Side-chain replacements in a minibinder against a CopG domain protein

The target is the ribbon-helix-helix protein CopG domain-containing protein from Nitrososphaerota.

Target sequence: MSGEEDAKSRTITFRLNSTLINEIRKDAQFERTNINALVSKILSNHILWERYERKVGLLPMTKPFVKYAIEKMDAKEIIHFAEVIEQDTVTDIFNFMKTKYTTEDFIEILRTWLYVAWMQHVIIKGNDTYTFKIKHDLGEKWSLYVKTFVTKLFHDILEKRLNVKTTKNTITLIFPVE

Starting binder sequence: SEEENAEVARGLRAIIRILRETADELEAAGDPGARIGIPLIRQRARFLKALLAAYKRHPEKLDEARDVVERFFRNR

Folding the sequences together gives this model.
């Protein structure tokens, strides 16, 4: 939506089926976004995840399967579980020999993880902050899991504190652009 | 039954192993495009391992875990 995005973009031209183009335009209108942003999101999800998902097969973790197991844990177990998973995840991320990460790197990682977990989200860039609004239907224990995971992940990657607010089925993250 | 529950648990462990092996193969291949995918595949394996432990404590409720195992191998 900003001129900065256009200034950093490059153009390539495709000849595509007109029905496909029309459907993508309809989807962009429905999502209240432009076609460039929608196509960029689709290509990012493919590059960062979908092409690797095919190598592992479909990963059929259903919401009932996850929810039932989480309901058997108390808050302390959920926090410990999230912290262990996060620590192992950060270790794996740093093994790719990138010694310093930016806010944009964190956004790329978080957006991809939310896509992989099939959680609805929107990202709003303000003048000085990013706001992630995440919506799910797995209950307050899942919100606690996500809050714990993301708070620790943000701290470990960017060495900063993250303000996280939760409800039963939502998580809101607010952090600086810089 | 206990036999059915053991079969589901073996299925979940097989899925965890496949995920780990796939992540290891991608890492060994040195694909720079997999920098985010590899940690996420490993995270999923670790998440499933923790869920397996929870289900072992409540084996009477394995129907949802059976569904996950069956769907995974049906789609391979």
């Amino acid at each position: 939506m900003s001129g900065e995005e256009d200034a950093k973009s490059r153009t390539i031209t495709f000849r595509l089926n007109s029905t496909l183009i029309n459907e993508i335009r309809k989807d962009a209108q429905f999502e209240r976004t432009n076609i460039n942003a929608l196509v960029s999101k689709i290509l990012s999800n493919h590059i960062l995840w979908e092409r690797y998902e095919r190598k592992v097969g479909l990963l059929p973790m259903t919401k009932p399967f996850v929810k039932y197991a989480i309901e058997k844990m108390d808050a302390k177990e959920i926090i410990h579980f999230a912290e262990v998973i996060e620590q192992d995840t950060v270790t794996d991320i740093f093994n790719f020999m990138k010694t310093k990460y930016t806010t944009e790197d964190f956004i790329e990682i978080l957006r991809t993880w939310l896509y992989v977990a099939w959680m609805q989200h929107v990202i709003i860039k303000g003048n000085d902050t990013y706001t992630f609004k995440i919506k799910h239907d797995l209950g307050e224990k899942w919100s606690l899991y996500v809050k714990t995971f993301v708070t620790k992940l943000f701290h470990d990657i960017l060495e900063k504190r993250l303000n996280v607010k939760t409800t039963k089925n939502t998580i809101t993250l607010i952090f600086p652009v810089e | 039954s206990e036999e059915e529950n053991a079969e589901v648990a073996r299925g979940l462990r097989a899925i965890i192993r496949i995920l780990r092996e796939t992540a290891d193969e991608l890492e060994a291949a040195g694909d720079p495009g997999a920098r985010i995918g590899i940690p996420l595949i490993r995270q999923r394996a670790r998440f499933l391992k923790a869920l397996l432990a929870a289900y072992k404590r409540h084996p009477e409720k394995l129907d949802e875990a059976r569904d996950v195992v069956e769907r995974f191998f049906r789609n391979r």

All structures are computer models, and every effect on binding is predicted by evaluating the modelled interface rather than measured.

Mutant 1. With Tyr55Met, the binder is expected to bind less tightly than the starting design, which remains the parent (the best design so far). Binder Tyr55, in helix 2, lies against target Phe65, Tyr68 and Ala69 and hydrogen-bonds to the Phe65 backbone. Methionine has neither the ring nor the hydroxyl, which may account for the loss, but the mutant cannot be placed reliably and its contacts are unknown.

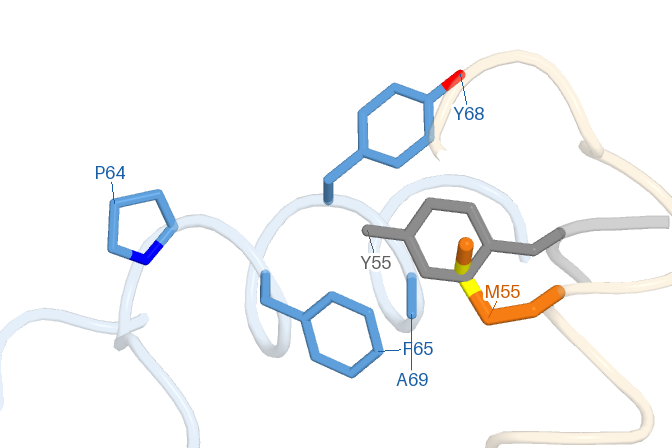
Tyr55Met, with the old side chain in gray, the new one in orange, and target Pro64, Phe65, Tyr68 and Ala69 in blue. Only one of the repeated predictions is pictured each time, with dashes for its possible hydrogen bonds; the discussion ignores those that don't recur across predictions.

Mutant 2. Bearing the Gly37Ala replacement, the binder is predicted to bind the target more strongly. Glycine at this helix 2 position only grazes target Leu48 and Trp49, whereas alanine rests against Trp49 and Tyr52. The methyl group probably fills a small gap beside the rings and steadies the helix, outweighing a lost contact between binder Leu19 and target Leu59. This mutant becomes the parent.

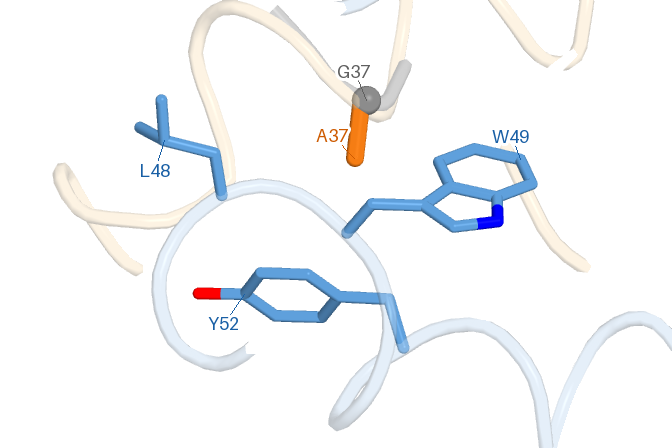
Gly37Ala beside target Leu48, Trp49 and Tyr52.

Mutant 3. Were the binder to take on Arg35Phe, the predicted result would be weaker binding. Binder Arg35, at the start of helix 2, forms a salt bridge with target Glu108. Phenylalanine instead meets target Leu48, Phe96 and Met97, and this nonpolar packing apparently does not repay the loss of the charge pair. Arg35 is retained.

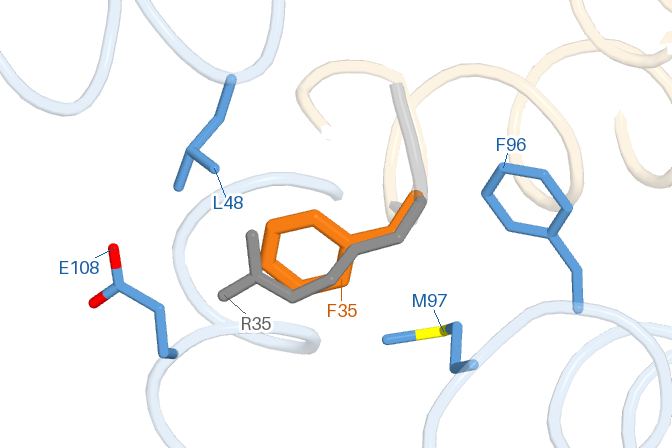
Arg35Phe with target Leu48, Phe96, Met97 and Glu108.

Mutant 4. The computed verdict on Ala37Tyr is greatly reduced binding. The parent's alanine fits against target Trp49 and Tyr52, but the tyrosine mutant yields no dependable model of the complex. A plausible, unconfirmed reading is that a space suited to a methyl group cannot take an aromatic ring. Ala37 stays.

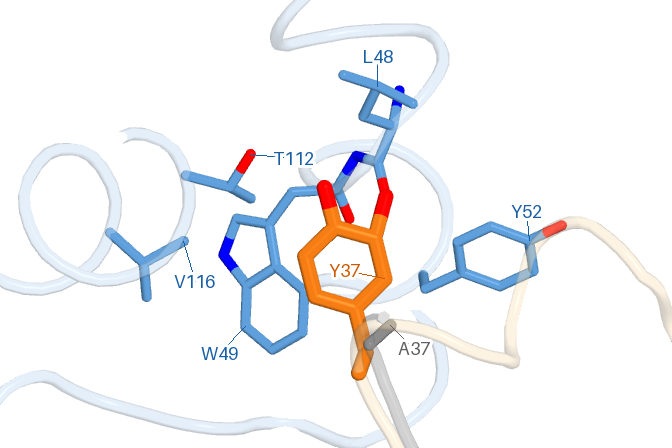
Ala37Tyr with target Leu48, Trp49, Tyr52, Thr112 and Val116.

Mutant 5. If Ala54Val is applied to the binder, predicted binding goes up sharply. Alanine, late in helix 2, scarcely reaches target Ala69 and Met73, while valine packs against both. A salt bridge also appears between binder Arg57 and target Glu77. Better filling of this nonpolar patch is the likely cause, perhaps aided by the new charge pair. The parent now carries Gly37Ala/Ala54Val.

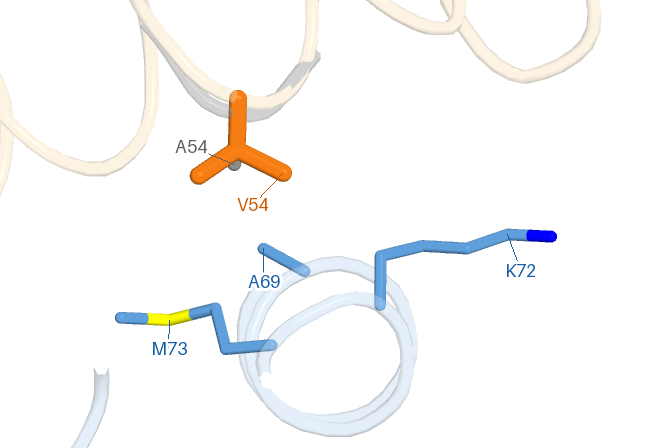
Ala54Val beside target Ala69, Lys72 and Met73.

Mutant 6. Arg76Phe is predicted to leave the binder holding the target far less tightly. The binder's C-terminal arginine brushes target Lys55, Val56 and Gly57, and phenylalanine settles on Val56. Binder Ile41 loses its own contact with Val56, although binder Leu40 gains target Trp49 and binder Gln43 hydrogen-bonds to target Trp113. These mixed changes do not explain so large a loss. The parent is kept.

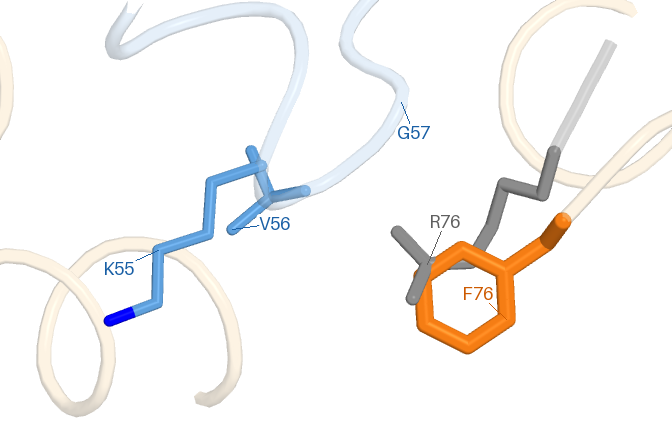
Arg76Phe near target Lys55, Val56 and Gly57.

Mutant 7. With Arg44Phe, the binder is expected to bind about as tightly as the parent. Binder Arg44, midway along helix 2, contacts target Met61, and phenylalanine adds Leu59 and Val116. Contacts elsewhere are both gained and lost. This hydrophobic site seems to accept a ring about as well as the aliphatic stem of arginine, and the replacement is not carried forward.

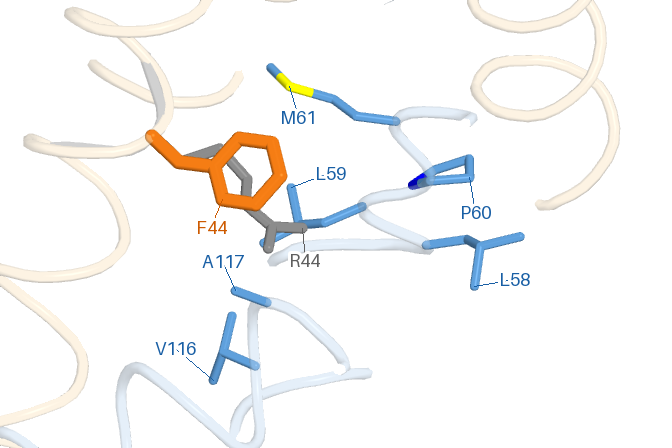
Arg44Phe with target Leu58, Leu59, Pro60, Met61, Val116 and Ala117.

Mutant 8. Bearing Tyr55Val, the binder is modelled as binding much less strongly. Valine still touches target Phe65 but gives up tyrosine's hydrogen bond to that backbone and its packing against target Tyr68 and Ala69. Binder Glu60 also loses its hydrogen bond to Tyr68. The short, branched side chain apparently cannot span this surface, and Tyr55 is retained.

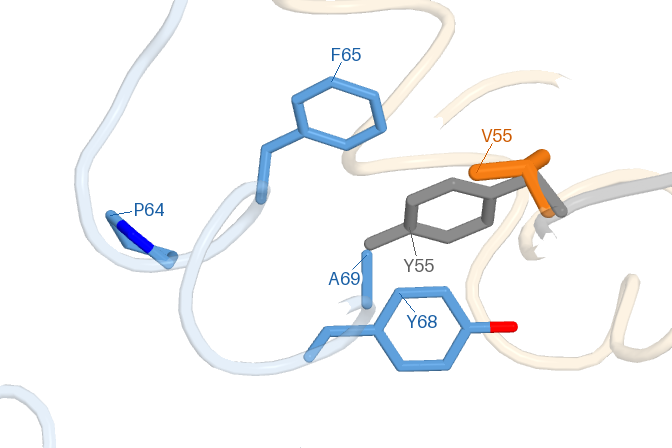
Tyr55Val beside target Pro64, Phe65, Tyr68 and Ala69.

Mutant 9. Were the binder to take on Phe72Ala, the expected result would be a large loss of binding. Binder Phe72, in helix 3, covers target Val56, Gly57 and Leu59, where a helix gives way to a loop. Alanine makes no persistent contact with the target, which suggests that bulk is needed to reach this nonpolar stretch. The parent is unchanged.

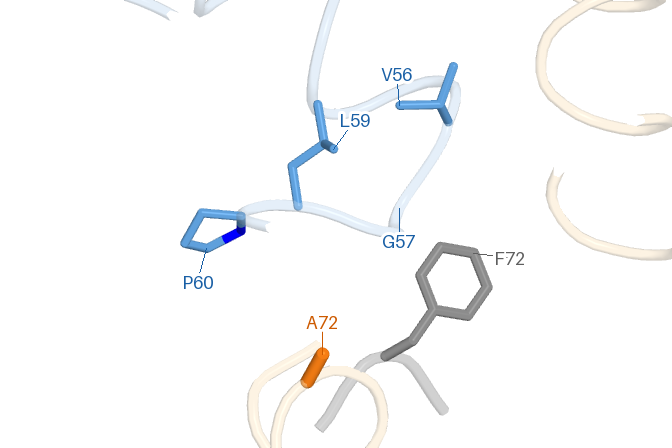
Phe72Ala with target Val56, Gly57, Leu59 and Pro60.

Mutant 10. The predicted verdict on Leu40Ser is reduced binding. Binder Leu40, in helix 2, sits against target Thr112 and Trp113. Serine contacts target Trp49 and Trp113 and hydrogen-bonds to the latter, but no longer reaches Thr112. Among these aromatic residues, a polar bond is probably a poor exchange for leucine's hydrophobic volume. Leu40 stays.

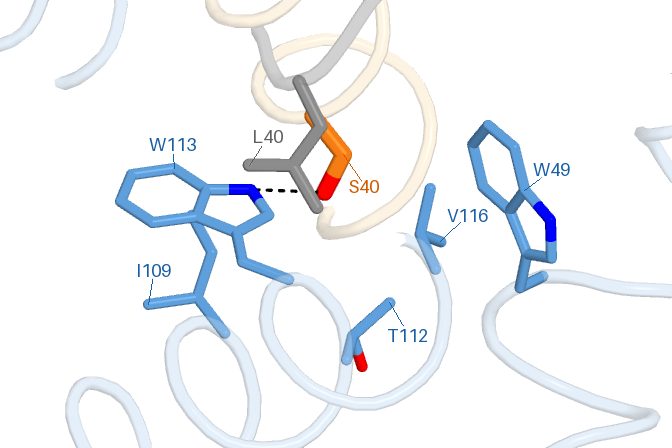
Leu40Ser with target Trp49, Ile109, Thr112, Trp113 and Val116.

Mutant 11. If Arg44Ile is applied to the binder, computed binding stays essentially flat. Isoleucine contacts target Leu59 where arginine contacts Met61, and binder Leu40 shifts from target Thr112 to Trp49 and Val116. Together with Arg44Phe, this points to a tolerant position at which added hydrophobicity brings no net benefit. The parent keeps its arginine.

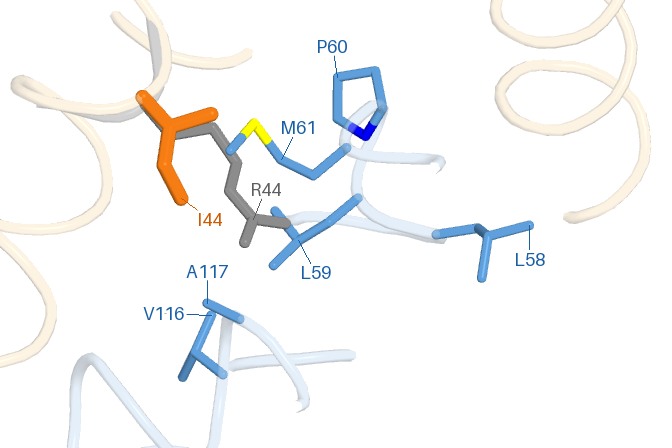
Arg44Ile with target Leu58, Leu59, Pro60, Met61, Val116 and Ala117.

Mutant 12. Ala37Leu is expected to leave the binder less tightly bound. Like alanine, leucine lies against target Trp49 and Tyr52, but the backbones of binder Gly33 and Ala34 lose their hydrogen bonds to Tyr52. Despite new contacts near target Trp113, the larger side chain may push the neighbouring binder loop out of position. This agrees with Ala37Tyr in suggesting limited room, and Ala37 is retained.

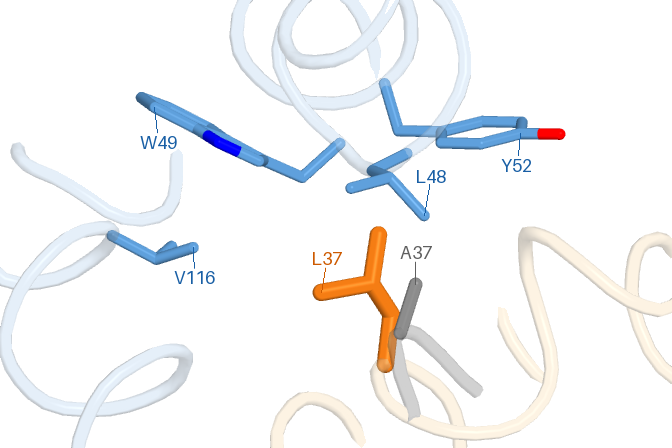
Ala37Leu beside target Leu48, Trp49, Tyr52 and Val116.

Mutant 13. With Val54Leu, the binder is expected to bind far less tightly. Leucine keeps valine's contact with target Ala69 but meets Lys72 in place of Met73. Distant contacts also shift, with binder Thr22 and Ile41 leaving target Lys55 and Val56, respectively. Since alanine and leucine both fare much worse than valine, shape appears to matter more here than hydrophobicity alone. Val54 stays.

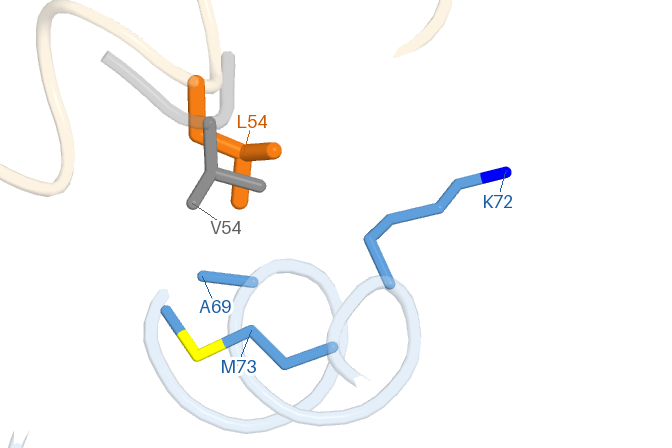
Val54Leu beside target Ala69, Lys72 and Met73.

Mutant 14. Bearing Val68Thr, the binder is predicted to bind the target less strongly. Binder Val68, in helix 3, leans on target Phe65. Threonine is similar in size but instead hydrogen-bonds to the backbone of target Pro60, while binder Arg44 and Leu48 lose contact with target Met61. The nonpolar packing seems worth more than the new bond, and the parent is kept.

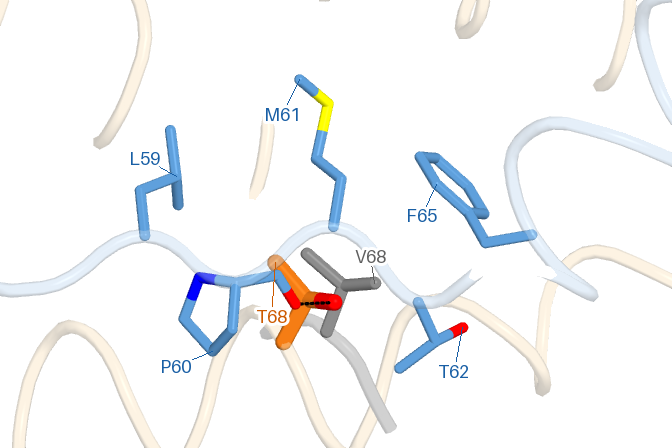
Val68Thr with target Leu59, Pro60, Met61, Thr62 and Phe65.

Mutant 15. Were the binder to take on Ala50Gly, the computed result would be an improvement in binding. Binder Ala50, in helix 2, presses against target Phe81, which glycine only skims. Elsewhere, binder Pro39 and Arg71 gain target Phe96 and Pro60, respectively, while binder Arg35 and Leu48 lose target Met97 and Met61. Removing the methyl group may let the helix seat better, but the contacts offer no clear explanation, and glycine usually destabilizes helices. The replacement joins the parent.

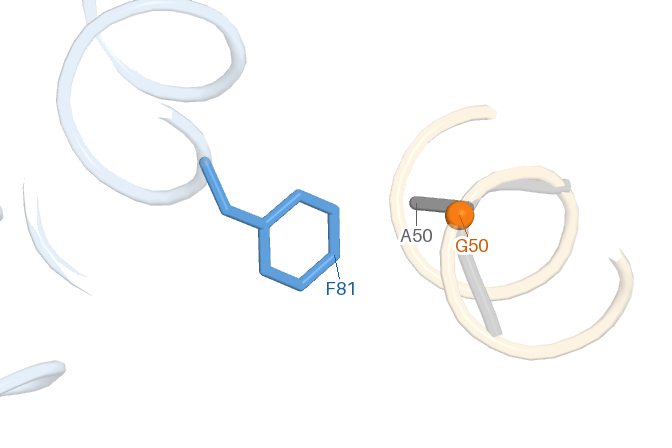
Ala50Gly next to target Phe81.

Mutant 16. The modelled verdict on Arg46Tyr is reduced binding. Binder Arg46, in helix 2, forms salt bridges with target Asp88 and Asp92. Tyrosine lies along target Asp88, Thr89 and Asp92 and hydrogen-bonds to Asp92, but it is uncharged. This acidic patch probably prefers a positive partner, and Arg46 is retained.

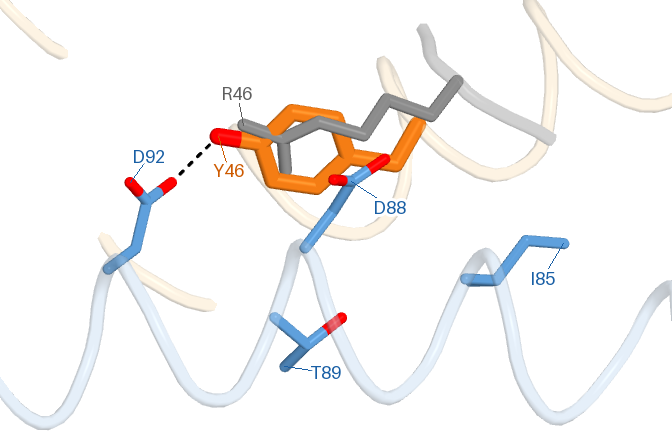
Arg46Tyr with target Ile85, Asp88, Thr89 and Asp92.

Mutant 17. If Tyr55Ala is applied to the binder, predicted binding goes down. Alanine keeps only the packing against target Phe65, losing the backbone hydrogen bond and the contacts with Tyr68 and Ala69. A new salt bridge between binder Glu60 and target Lys72 may make the loss milder than with valine, although the two mutants have different parents. Tyr55 stays.

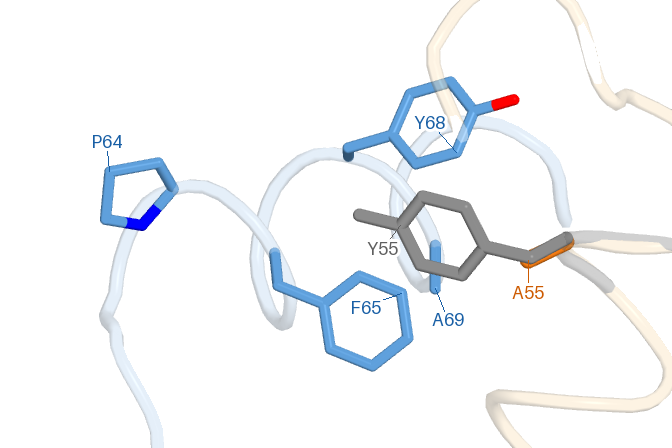
Tyr55Ala beside target Pro64, Phe65, Tyr68 and Ala69.

The best design in the series is mutant 15, Gly37Ala/Ala50Gly/Ala54Val. It is predicted to bind far better than the starting design, and its interface is modelled with confidence.

Final binder sequence: SEEENAEVARGLRAIIRILRETADELEAAGDPGARIAIPLIRQRARFLKGLLAVYKRHPEKLDEARDVVERFFRNR

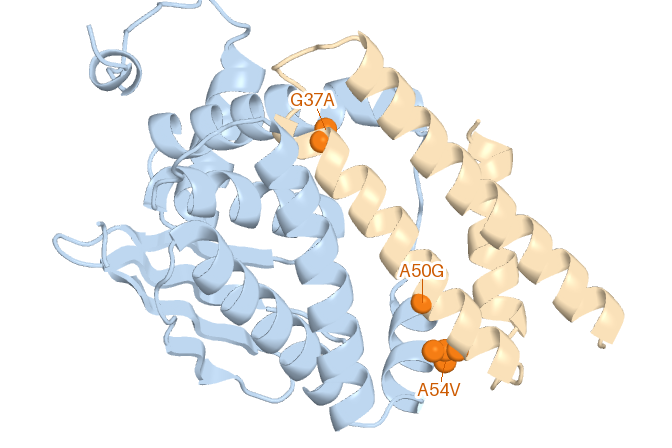
The final complex, with the target in pale blue, the binder in pale orange and the Gly37Ala/Ala50Gly/Ala54Val replacements as orange spheres.

The predictions favor a binder whose helix 2 fits closely along a largely hydrophobic target surface, supported by helices 1 and 3. Binder Tyr55 appears to need its ring and hydroxyl at target Phe65 and Tyr68, and binder Phe72 its bulk near target Leu59. Binder Leu40 and Val68 are best kept nonpolar. Binder Phe47 and Leu51 also pack broadly, though neither is varied here. Size is decisive at the tighter sites, where the models prefer alanine at position 37 against target Trp49 and Tyr52, valine at 54 against target Ala69 and Met73, and glycine over alanine at 50 opposite target Phe81. They also favor arginine at 35, facing target Glu108, and at 46, facing target Asp88 and Asp92, whereas position 44 accepts arginine, phenylalanine or isoleucine. On the binder, the predictions argue against bulky residues at 37, leucine at 54, smaller side chains at 55 or 72, aromatic rings in place of Arg35, Arg46 or Arg76, and trading hydrophobic packing for a hydrogen bond at 40 or 68.